# Designing an antibody against Rv0095c

The target is Rv0095c, a putative uncharacterized protein from Mycobacterium tuberculosis. The binder is an antibody Fv, made of heavy and light variable domains.

Target sequence: MLANSREELVEVFDALDADLDRLDEVSFEVLSTPERLRSLERLECLARRLPAAQHTLINQLDTQASEEELGGTLCCALANRLRITKPEAGRRSAEAKP

Starting design: VH: QVQLQESGPGLVKPSETLSLTCTVSGFRVTRRDMHWVRQAPGKGLEWLGVILPDGKVVYNTPFTSRLTISVDTSKNQFSLKLSSVTAADTAVYYCARESMNTIDHWGQGTLVTVSS VL: EIVLTQSPDFQSVTPKEKVTITCRASQSVIDDLHWYQQKPDQSPKLLIKHASILESGIPSRFSGSGSGTDFTLTINSLEAEDAATYYCQQDFNLPWTFGQGTKLEIK

Predicted starting complex, target first:
Amino acid sequence: MLANSREELVEVFDALDADLDRLDEVSFEVLSTPERLRSLERLECLARRLPAAQHTLINQLDTQASEEELGGTLCCALANRLRITKPEAGRRSAEAKP
Amino acid sequence: QVQLQESGPGLVKPSETLSLTCTVSGFRVTRRDMHWVRQAPGKGLEWLGVILPDGKVVYNTPFTSRLTISVDTSKNQFSLKLSSVTAADTAVYYCARESMNTIDHWGQGTLVTVSS
Amino acid sequence: EIVLTQSPDFQSVTPKEKVTITCRASQSVIDDLHWYQQKPDQSPKLLIKHASILESGIPSRFSGSGSGTDFTLTINSLEAEDAATYYCQQDFNLPWTFGQGTKLEIK
Repeated sequence: MLANSREELVEVFDALDADLDRLDEVSFEVLSTPERLRSLERLECLARRLPAAQHTLINQLDTQASEEELGGTLCCALANRLRITKPEAGRRSAEAKP
Repeated sequence: QVQLQESGPGLVKPSETLSLTCTVSGFRVTRRDMHWVRQAPGKGLEWLGVILPDGKVVYNTPFTSRLTISVDTSKNQFSLKLSSVTAADTAVYYCARESMNTIDHWGQGTLVTVSS
Repeated sequence: EIVLTQSPDFQSVTPKEKVTITCRASQSVIDDLHWYQQKPDQSPKLLIKHASILESGIPSRFSGSGSGTDFTLTINSLEAEDAATYYCQQDFNLPWTFGQGTKLEIK
């Protein structure tokens, strides 16, 4: 289901942040080895899903935002705002292309 | 339950190094972008810099030659060192936690006075 | 560096009044503008994030509006405990910058 407002989008991100905070509080000591392996696999699967949303956002910025709105080129804006290197920003921009 | 607490000497002599530590609880210091912000007496807020989970640091431009921000993951702490201080560095220093590009928690602040 | 200019610097206000504080950015920050409240001898406290989103636990008498370069914090019915200094802050670019502050005092 797509969010219909800014508030709904903020709520989605706030919920993700809250769940990550809860994950930092749990103890994996209660888990057996198979359960720890399952948990690690789930975390890996979640990590693989995040790039899709990132690529969508980067493509929209690349096609819809002016350099004036970004405060520079897309690569420089990504590097500055995401606090990553320019080479990494370039890699993410290239990976995001359809 | 999130708490941040600054600690360090309240008085520092000119030309020496100001050294502060922020001890956090209720979260892992390595899971958030962590900031230092200061406020001179009667003045506004001034952003000093940020340390990222991977150890990268970005400093405000006037401080790049004097400021060091570092983390001690085993103690769940991050630190500020500001060298060659003058009276202009007298301020309340806050450590702060970022969430979603805003500061959602501030430490209590600690006054550091630079005086002979 | 993005300069944030608040207006007014100081305002003496009566309880129950509507109070408006403005923040003007030297370049567009889109909606990357946040508001903090700082009571005397206390740490700042986040009120409004992303121009208009009320932080959890903040009274509904506070609201924010604006985008681009012009932003407004509104307190619709001032309470005595709202006497504080208010700061806007942008996270559009590093370095993060704050406005110079607006001090509200109760008449």

The target site includes an acidic helical stretch from Asp14 to Glu25, a segment from Glu68 to Gly72 that passes from helix into loop, and a basic patch of Asn80, Arg81 and Arg83.

All structures and outcomes here come from comparing computed models, and none was measured. Antibody residues are labelled heavy or light, unlabelled residues are the target's, and numbering is sequential along each chain.

## Variant 1

What happens on mutating light Ile53 to Lys in CDR-L2 and light Phe92 to Glu in CDR-L3?

Result: The modelled interface is essentially unchanged, and the starting design stays. Two hydrophobic side chains become charged, but neither design can be placed reliably on the target, so there are no contacts to compare.

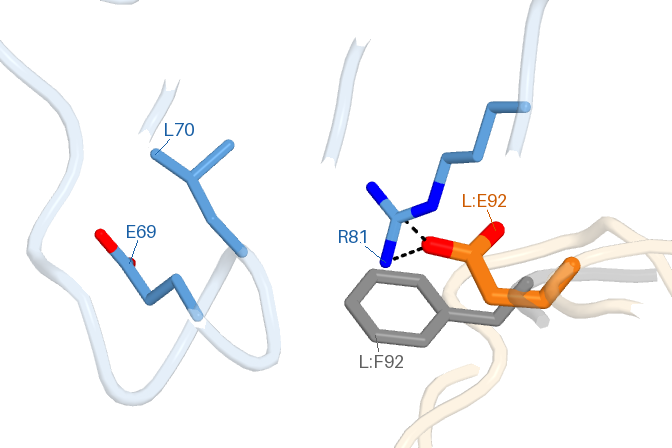
Light Phe92 to Glu, with the old side chain gray, the new one orange, and target Glu69, Leu70 and Arg81 blue. These views use one predicted model apiece and draw its polar contacts as dashes; the text follows the consensus of the predictions, so the two can differ.

## Variant 2

What follows from heavy Met34 to Asn in CDR-H1 and heavy Met100 to Tyr in CDR-H3?

Result: The modelled interface holds level, so neither mutation is kept. Heavy Tyr100 lies against Val10, Phe13 and Asp14, hydrogen bonding to their backbone and that of Leu9, while heavy Asn34 makes no consistent contact. The contacts do not explain why this brings no gain.

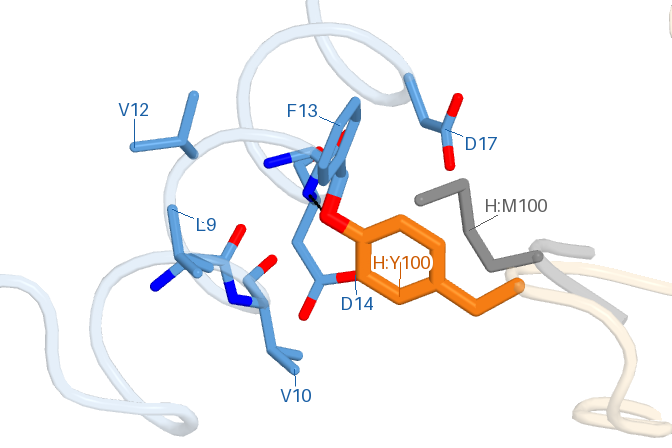
Heavy Met100 to Tyr, with target Leu9, Val10, Phe13 and Asp14.

## Variant 3

How do aromatic rings fare, with heavy Met100 to Phe, light Asp32 to Tyr in CDR-L1 and light Ser52 to Trp in CDR-L2?

Result: There is no real change in the modelled interface, and the starting design remains. Despite the added aromatic surface, the antibody's placement is still uncertain.

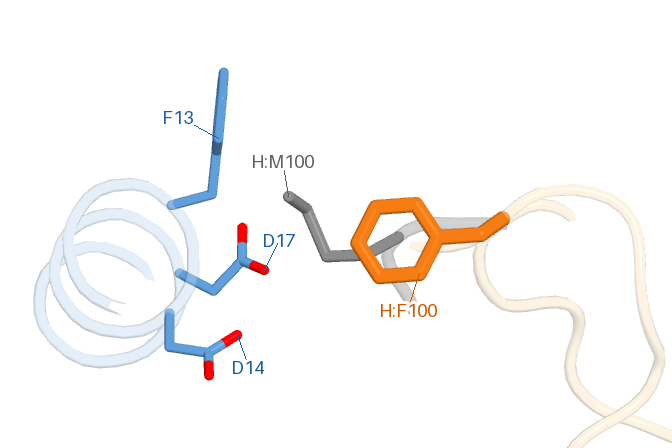
Heavy Met100 to Phe, with target Phe13, Asp14 and Asp17.

## Variant 4

What does positive charge do, added through light His50 to Arg in CDR-L2 and light Trp96 to Arg in CDR-L3?

Result: The modelled interface stays much the same, and both mutations are dropped. Arginine can pair with acidic residues, but no dependable binding arrangement emerges here.

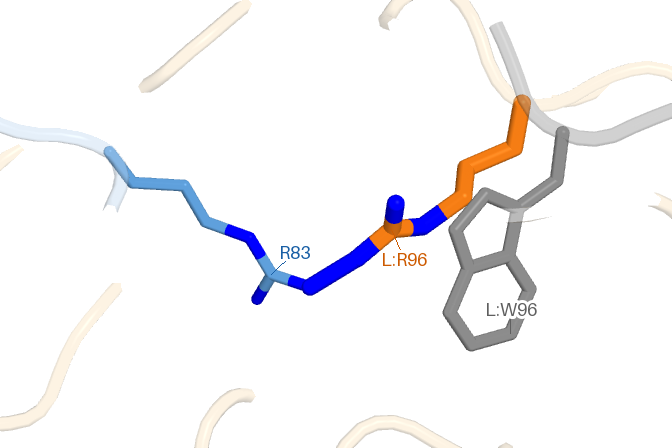
Light Trp96 to Arg, with target Arg83.

## Variant 5

What about heavy Asp33 to Glu in CDR-H1, with light Leu94 to Ser and light Trp96 to Glu in CDR-L3?

Result: The modelled interface neither improves nor deteriorates appreciably, leaving the starting design in place. CDR-L3 becomes more polar, but the pose is too uncertain to interpret.

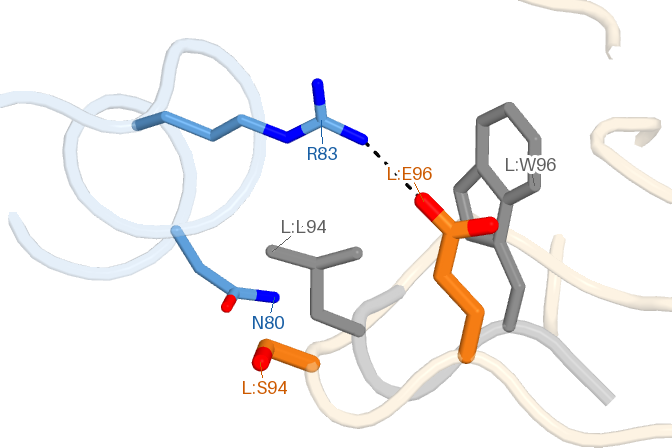
Light Leu94 to Ser and light Trp96 to Glu, with target Asn80 and Arg83.

## Variant 6

What is the effect of heavy Arg32 to Tyr in CDR-H1, heavy Met100 to Arg in CDR-H3 and light Asn93 to Arg in CDR-L3?

Result: The modelled interface improves, making this the best design so far. Where the pose was uncertain, heavy Arg100 now forms salt bridges with Asp17 and Asp21. Heavy Tyr32 hydrogen bonds to Asp21, and light Arg93 to the backbone of Gly71.

A long, positive side chain at heavy position 100 plausibly suits the acidic helix better than Met, Tyr or Phe, although the three mutations' contributions cannot be separated.

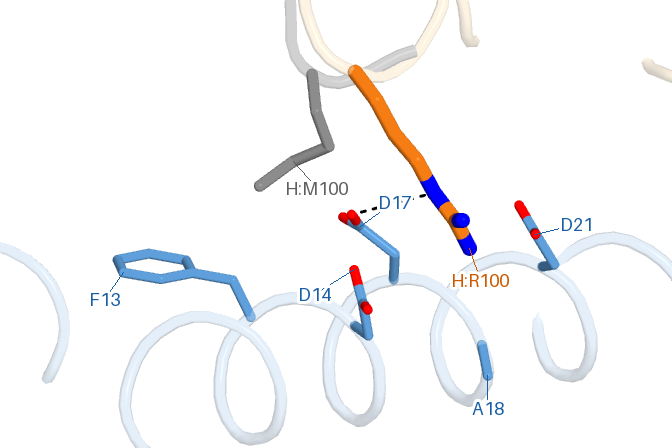
Heavy Met100 to Arg, with target Asp14, Asp17 and Asp21.

## Variant 7

What comes of adding heavy Met34 to Asn, light Ile30 to Asn in CDR-L1 and light Asp91 to Gln in CDR-L3?

Result: The modelled interface improves greatly, and all three mutations are carried forward. Light Ile30 only grazed Glu69, whereas the amide of light Asn30 can hydrogen bond to its backbone. Light Gln91 brushes Arg81, where the aspartate had no stable contact, and light Phe92 stops resting on Arg81. Heavy position 34 has no consistent partner before or after.

The new hydrogen bond may contribute, but no variant tests it alone.

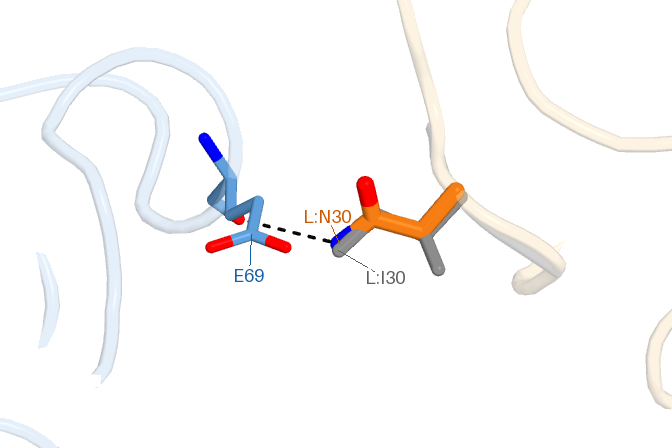
Light Ile30 to Asn, with target Glu69.

## Variant 8

How does the design respond to light Asp32 to Tyr, light Arg93 to Ser and light Leu94 to Asn?

Result: The modelled interface deteriorates sharply, so variant 7 stands. Light Tyr32 leans on Arg81 but cannot replace the aspartate's salt bridge to it. Light Ser93 loses the bond to Gly71, and light Asn94 only skims Asn80, where the leucine made a backbone hydrogen bond while also lying against Arg83. Gains elsewhere, including a salt bridge from heavy Arg100 to Asp14, apparently fail to compensate.

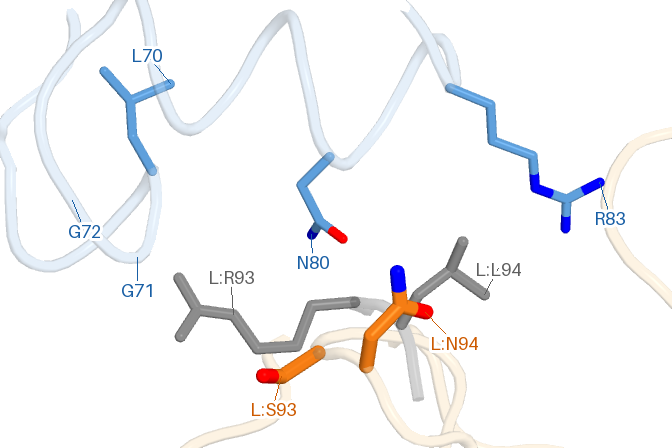
Light Arg93 to Ser and light Leu94 to Asn, with target Gly71, Asn80 and Arg83.

## Variant 9

Where do heavy Arg31 to Tyr in CDR-H1, light Ser28 to Lys in CDR-L1 and light Arg93 to Leu lead?

Result: The variant is discarded, as the modelled interface deteriorates greatly. Heavy Tyr31 still touches Asp24 but lacks the arginine's salt bridge. Light Leu93 settles against Asn80, giving up the Gly71 bond, and light Lys28 loses a faint contact with Glu68. Heavy Tyr32 also switches from Asp21 to Asp24. Losing the two arginines' polar interactions is a likely cause.

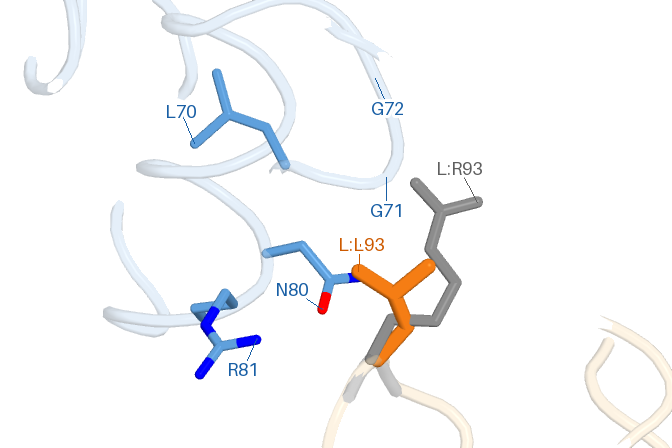
Light Arg93 to Leu, with target Gly71 and Asn80.

## Variant 10

What do heavy Tyr32 to Lys in CDR-H1 and heavy Ser99 to Tyr in CDR-H3 do together?

Result: The modelled interface improves, and this becomes the best design so far. Heavy Lys32 replaces a hydrogen bond to Asp21 with a salt bridge. Heavy Ser99 had no lasting contact, but the larger tyrosine lies along Asp17 and Asp21 and hydrogen bonds to Asp21. Heavy Arg100 gains a bond to the Asp14 backbone, and heavy Val58 meets Arg83. Complementary charge and longer reach may both help.

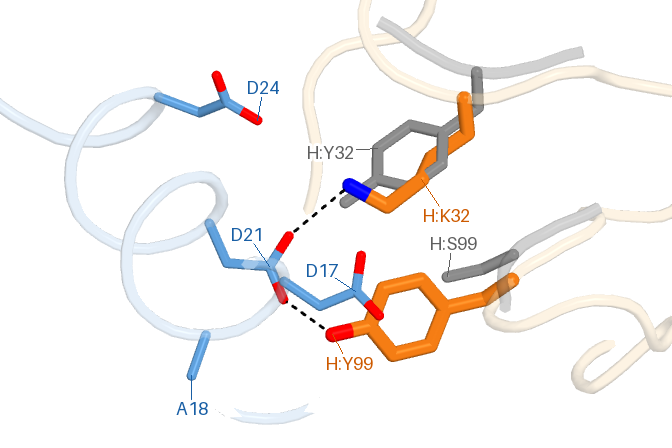
Heavy Ser99 to Tyr and heavy Tyr32 to Lys, with target Asp17, Asp21 and Asp24.

## Variant 11

How do heavy Val58 to Leu in CDR-H2 and heavy Asp104 to Ala in CDR-H3 fare?

Result: The modelled interface deteriorates, and neither is kept. Heavy position 58 rests against Arg83 either way, and heavy position 104 has no regular target contact. However, heavy Tyr99 loses its close fit with Asp17 and Asp21, as does heavy Arg100 with Asp17, suggesting an indirect shift in CDR-H3.

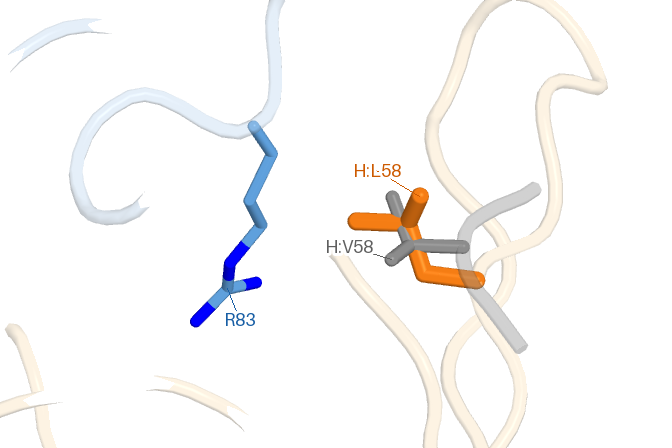
Heavy Val58 to Leu, with target Arg83.

## Variant 12

What happens with heavy Lys32 to Arg, plus light Gln91 to Asn and light Trp96 to Phe in CDR-L3?

Result: Conservative as these swaps are, the modelled interface deteriorates severely, and variant 10 stays. Heavy Arg32 pairs with Asp17 as well as Asp21, and both light positions keep their marginal contacts. Yet heavy Tyr99 lets go of Asp21, and heavy Val58 of Arg83. These losses may outweigh the added salt bridges, which include one from heavy Arg28 to Asp24.

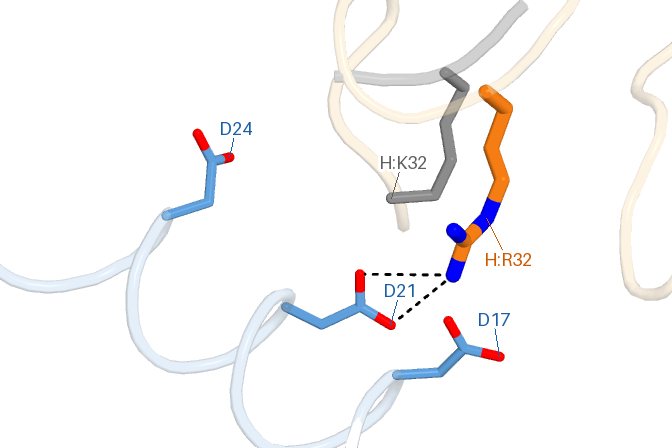
Heavy Lys32 to Arg, with target Asp17, Asp21 and Asp24.

## Variant 13

What is the outcome of heavy Arg100 to Asn, light Phe92 to Leu and light Leu94 to Asn?

Result: A large deterioration in the modelled interface rules this variant out. Short, neutral heavy Asn100 loses the salt bridges to Asp14 and Asp17, and heavy Tyr99 leaves Asp21. Light Leu92 contacts Asn80 and Arg81 but no longer covers Leu70 and Gly71 as the ring did. Light Asn94 adds hydrogen bonds to Asn80 while losing Arg83. Those extra bonds seem insufficient to offset the lost charge pairing and packing.

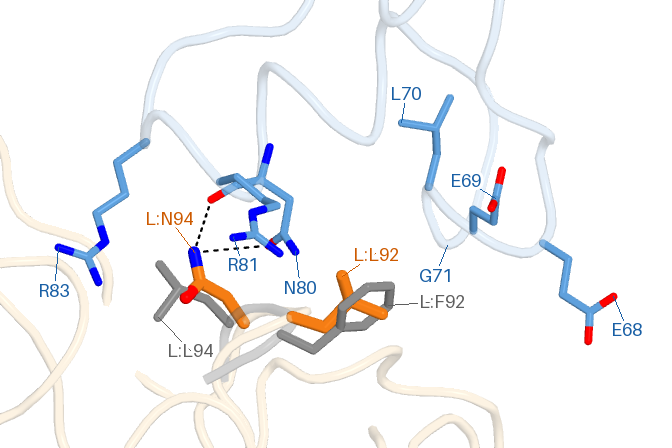
Light Phe92 to Leu and light Leu94 to Asn, with target Leu70, Gly71, Asn80, Arg81 and Arg83.

## Variant 14

What results from heavy Tyr99 to Asp, light Arg93 to Ile and light Leu94 to Ser?

Result: The modelled interface deteriorates, and the mutations are dropped. Heavy Asp99 loses the tyrosine's contacts, perhaps being too short or repelled by the acidic helix, and heavy Arg100 trades Asp14 for Asp21. Light Ile93 touches Gly71 without the hydrogen bond. Light Ser94 keeps the backbone bond to Asn80 but no longer lies against Arg83.

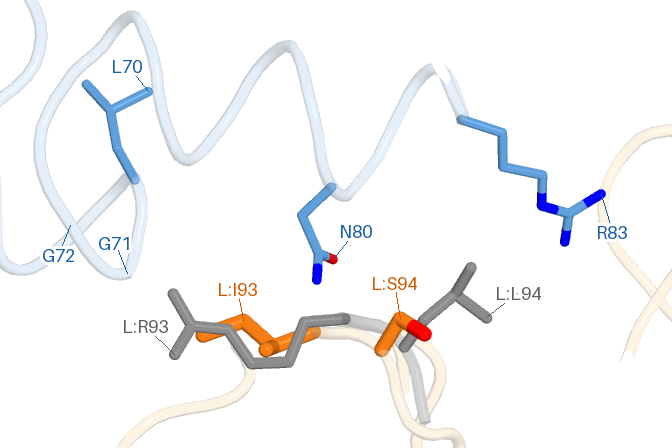
Light Arg93 to Ile and light Leu94 to Ser, with target Gly71, Asn80 and Arg83.

## What this target wants from a binder

Variant 10 is the best overall, with a confidently predicted interface that is far better than at the start. It carries heavy Arg32 to Lys, Met34 to Asn, Ser99 to Tyr and Met100 to Arg, plus light Ile30 to Asn, Asp91 to Gln and Asn93 to Arg.

Final design: VH: QVQLQESGPGLVKPSETLSLTCTVSGFRVTRKDNHWVRQAPGKGLEWLGVILPDGKVVYNTPFTSRLTISVDTSKNQFSLKLSSVTAADTAVYYCAREYRNTIDHWGQGTLVTVSS VL: EIVLTQSPDFQSVTPKEKVTITCRASQSVNDDLHWYQQKPDQSPKLLIKHASILESGIPSRFSGSGSGTDFTLTINSLEAEDAATYYCQQQFRLPWTFGQGTKLEIK

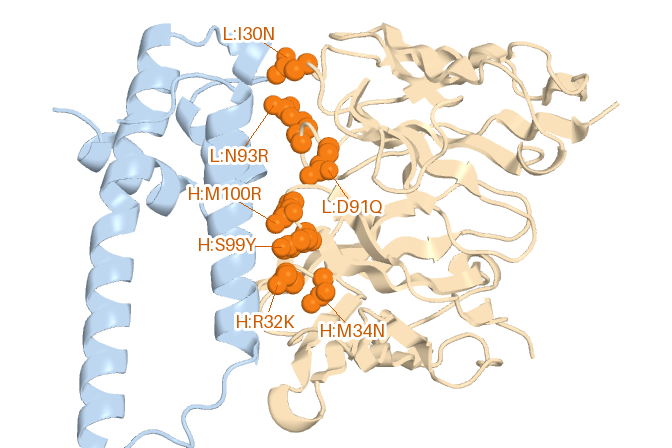
The final complex, with the target pale blue, the binder pale orange and the side chains that differ from the start as orange spheres.

Along the acidic helix, the predictions favor positive side chains: heavy Arg31 for Asp24, heavy Lys32 for Asp21, and heavy Arg100 for Asp14 and Asp17. Heavy Tyr99 adds a ring for packing and a hydrogen bond.

At the basic patch they favor acids, with light Asp32 facing Arg81, and heavy Asp33 and heavy Glu98 facing Arg83. Hydrophobic heavy Leu52, heavy Val58 and light Leu94 also flank Arg83. Around Glu69 to Gly71, they favor side chains that hydrogen bond to the target backbone, light Asn30 and light Arg93, alongside aromatic light Phe92.

The predictions argue against neutralizing the tested salt bridges, replacing light Arg93, putting a small polar residue at light position 94, or dislodging heavy Tyr99 from Asp21. Because the mutations came in groups, these preferences for individual positions remain inferences.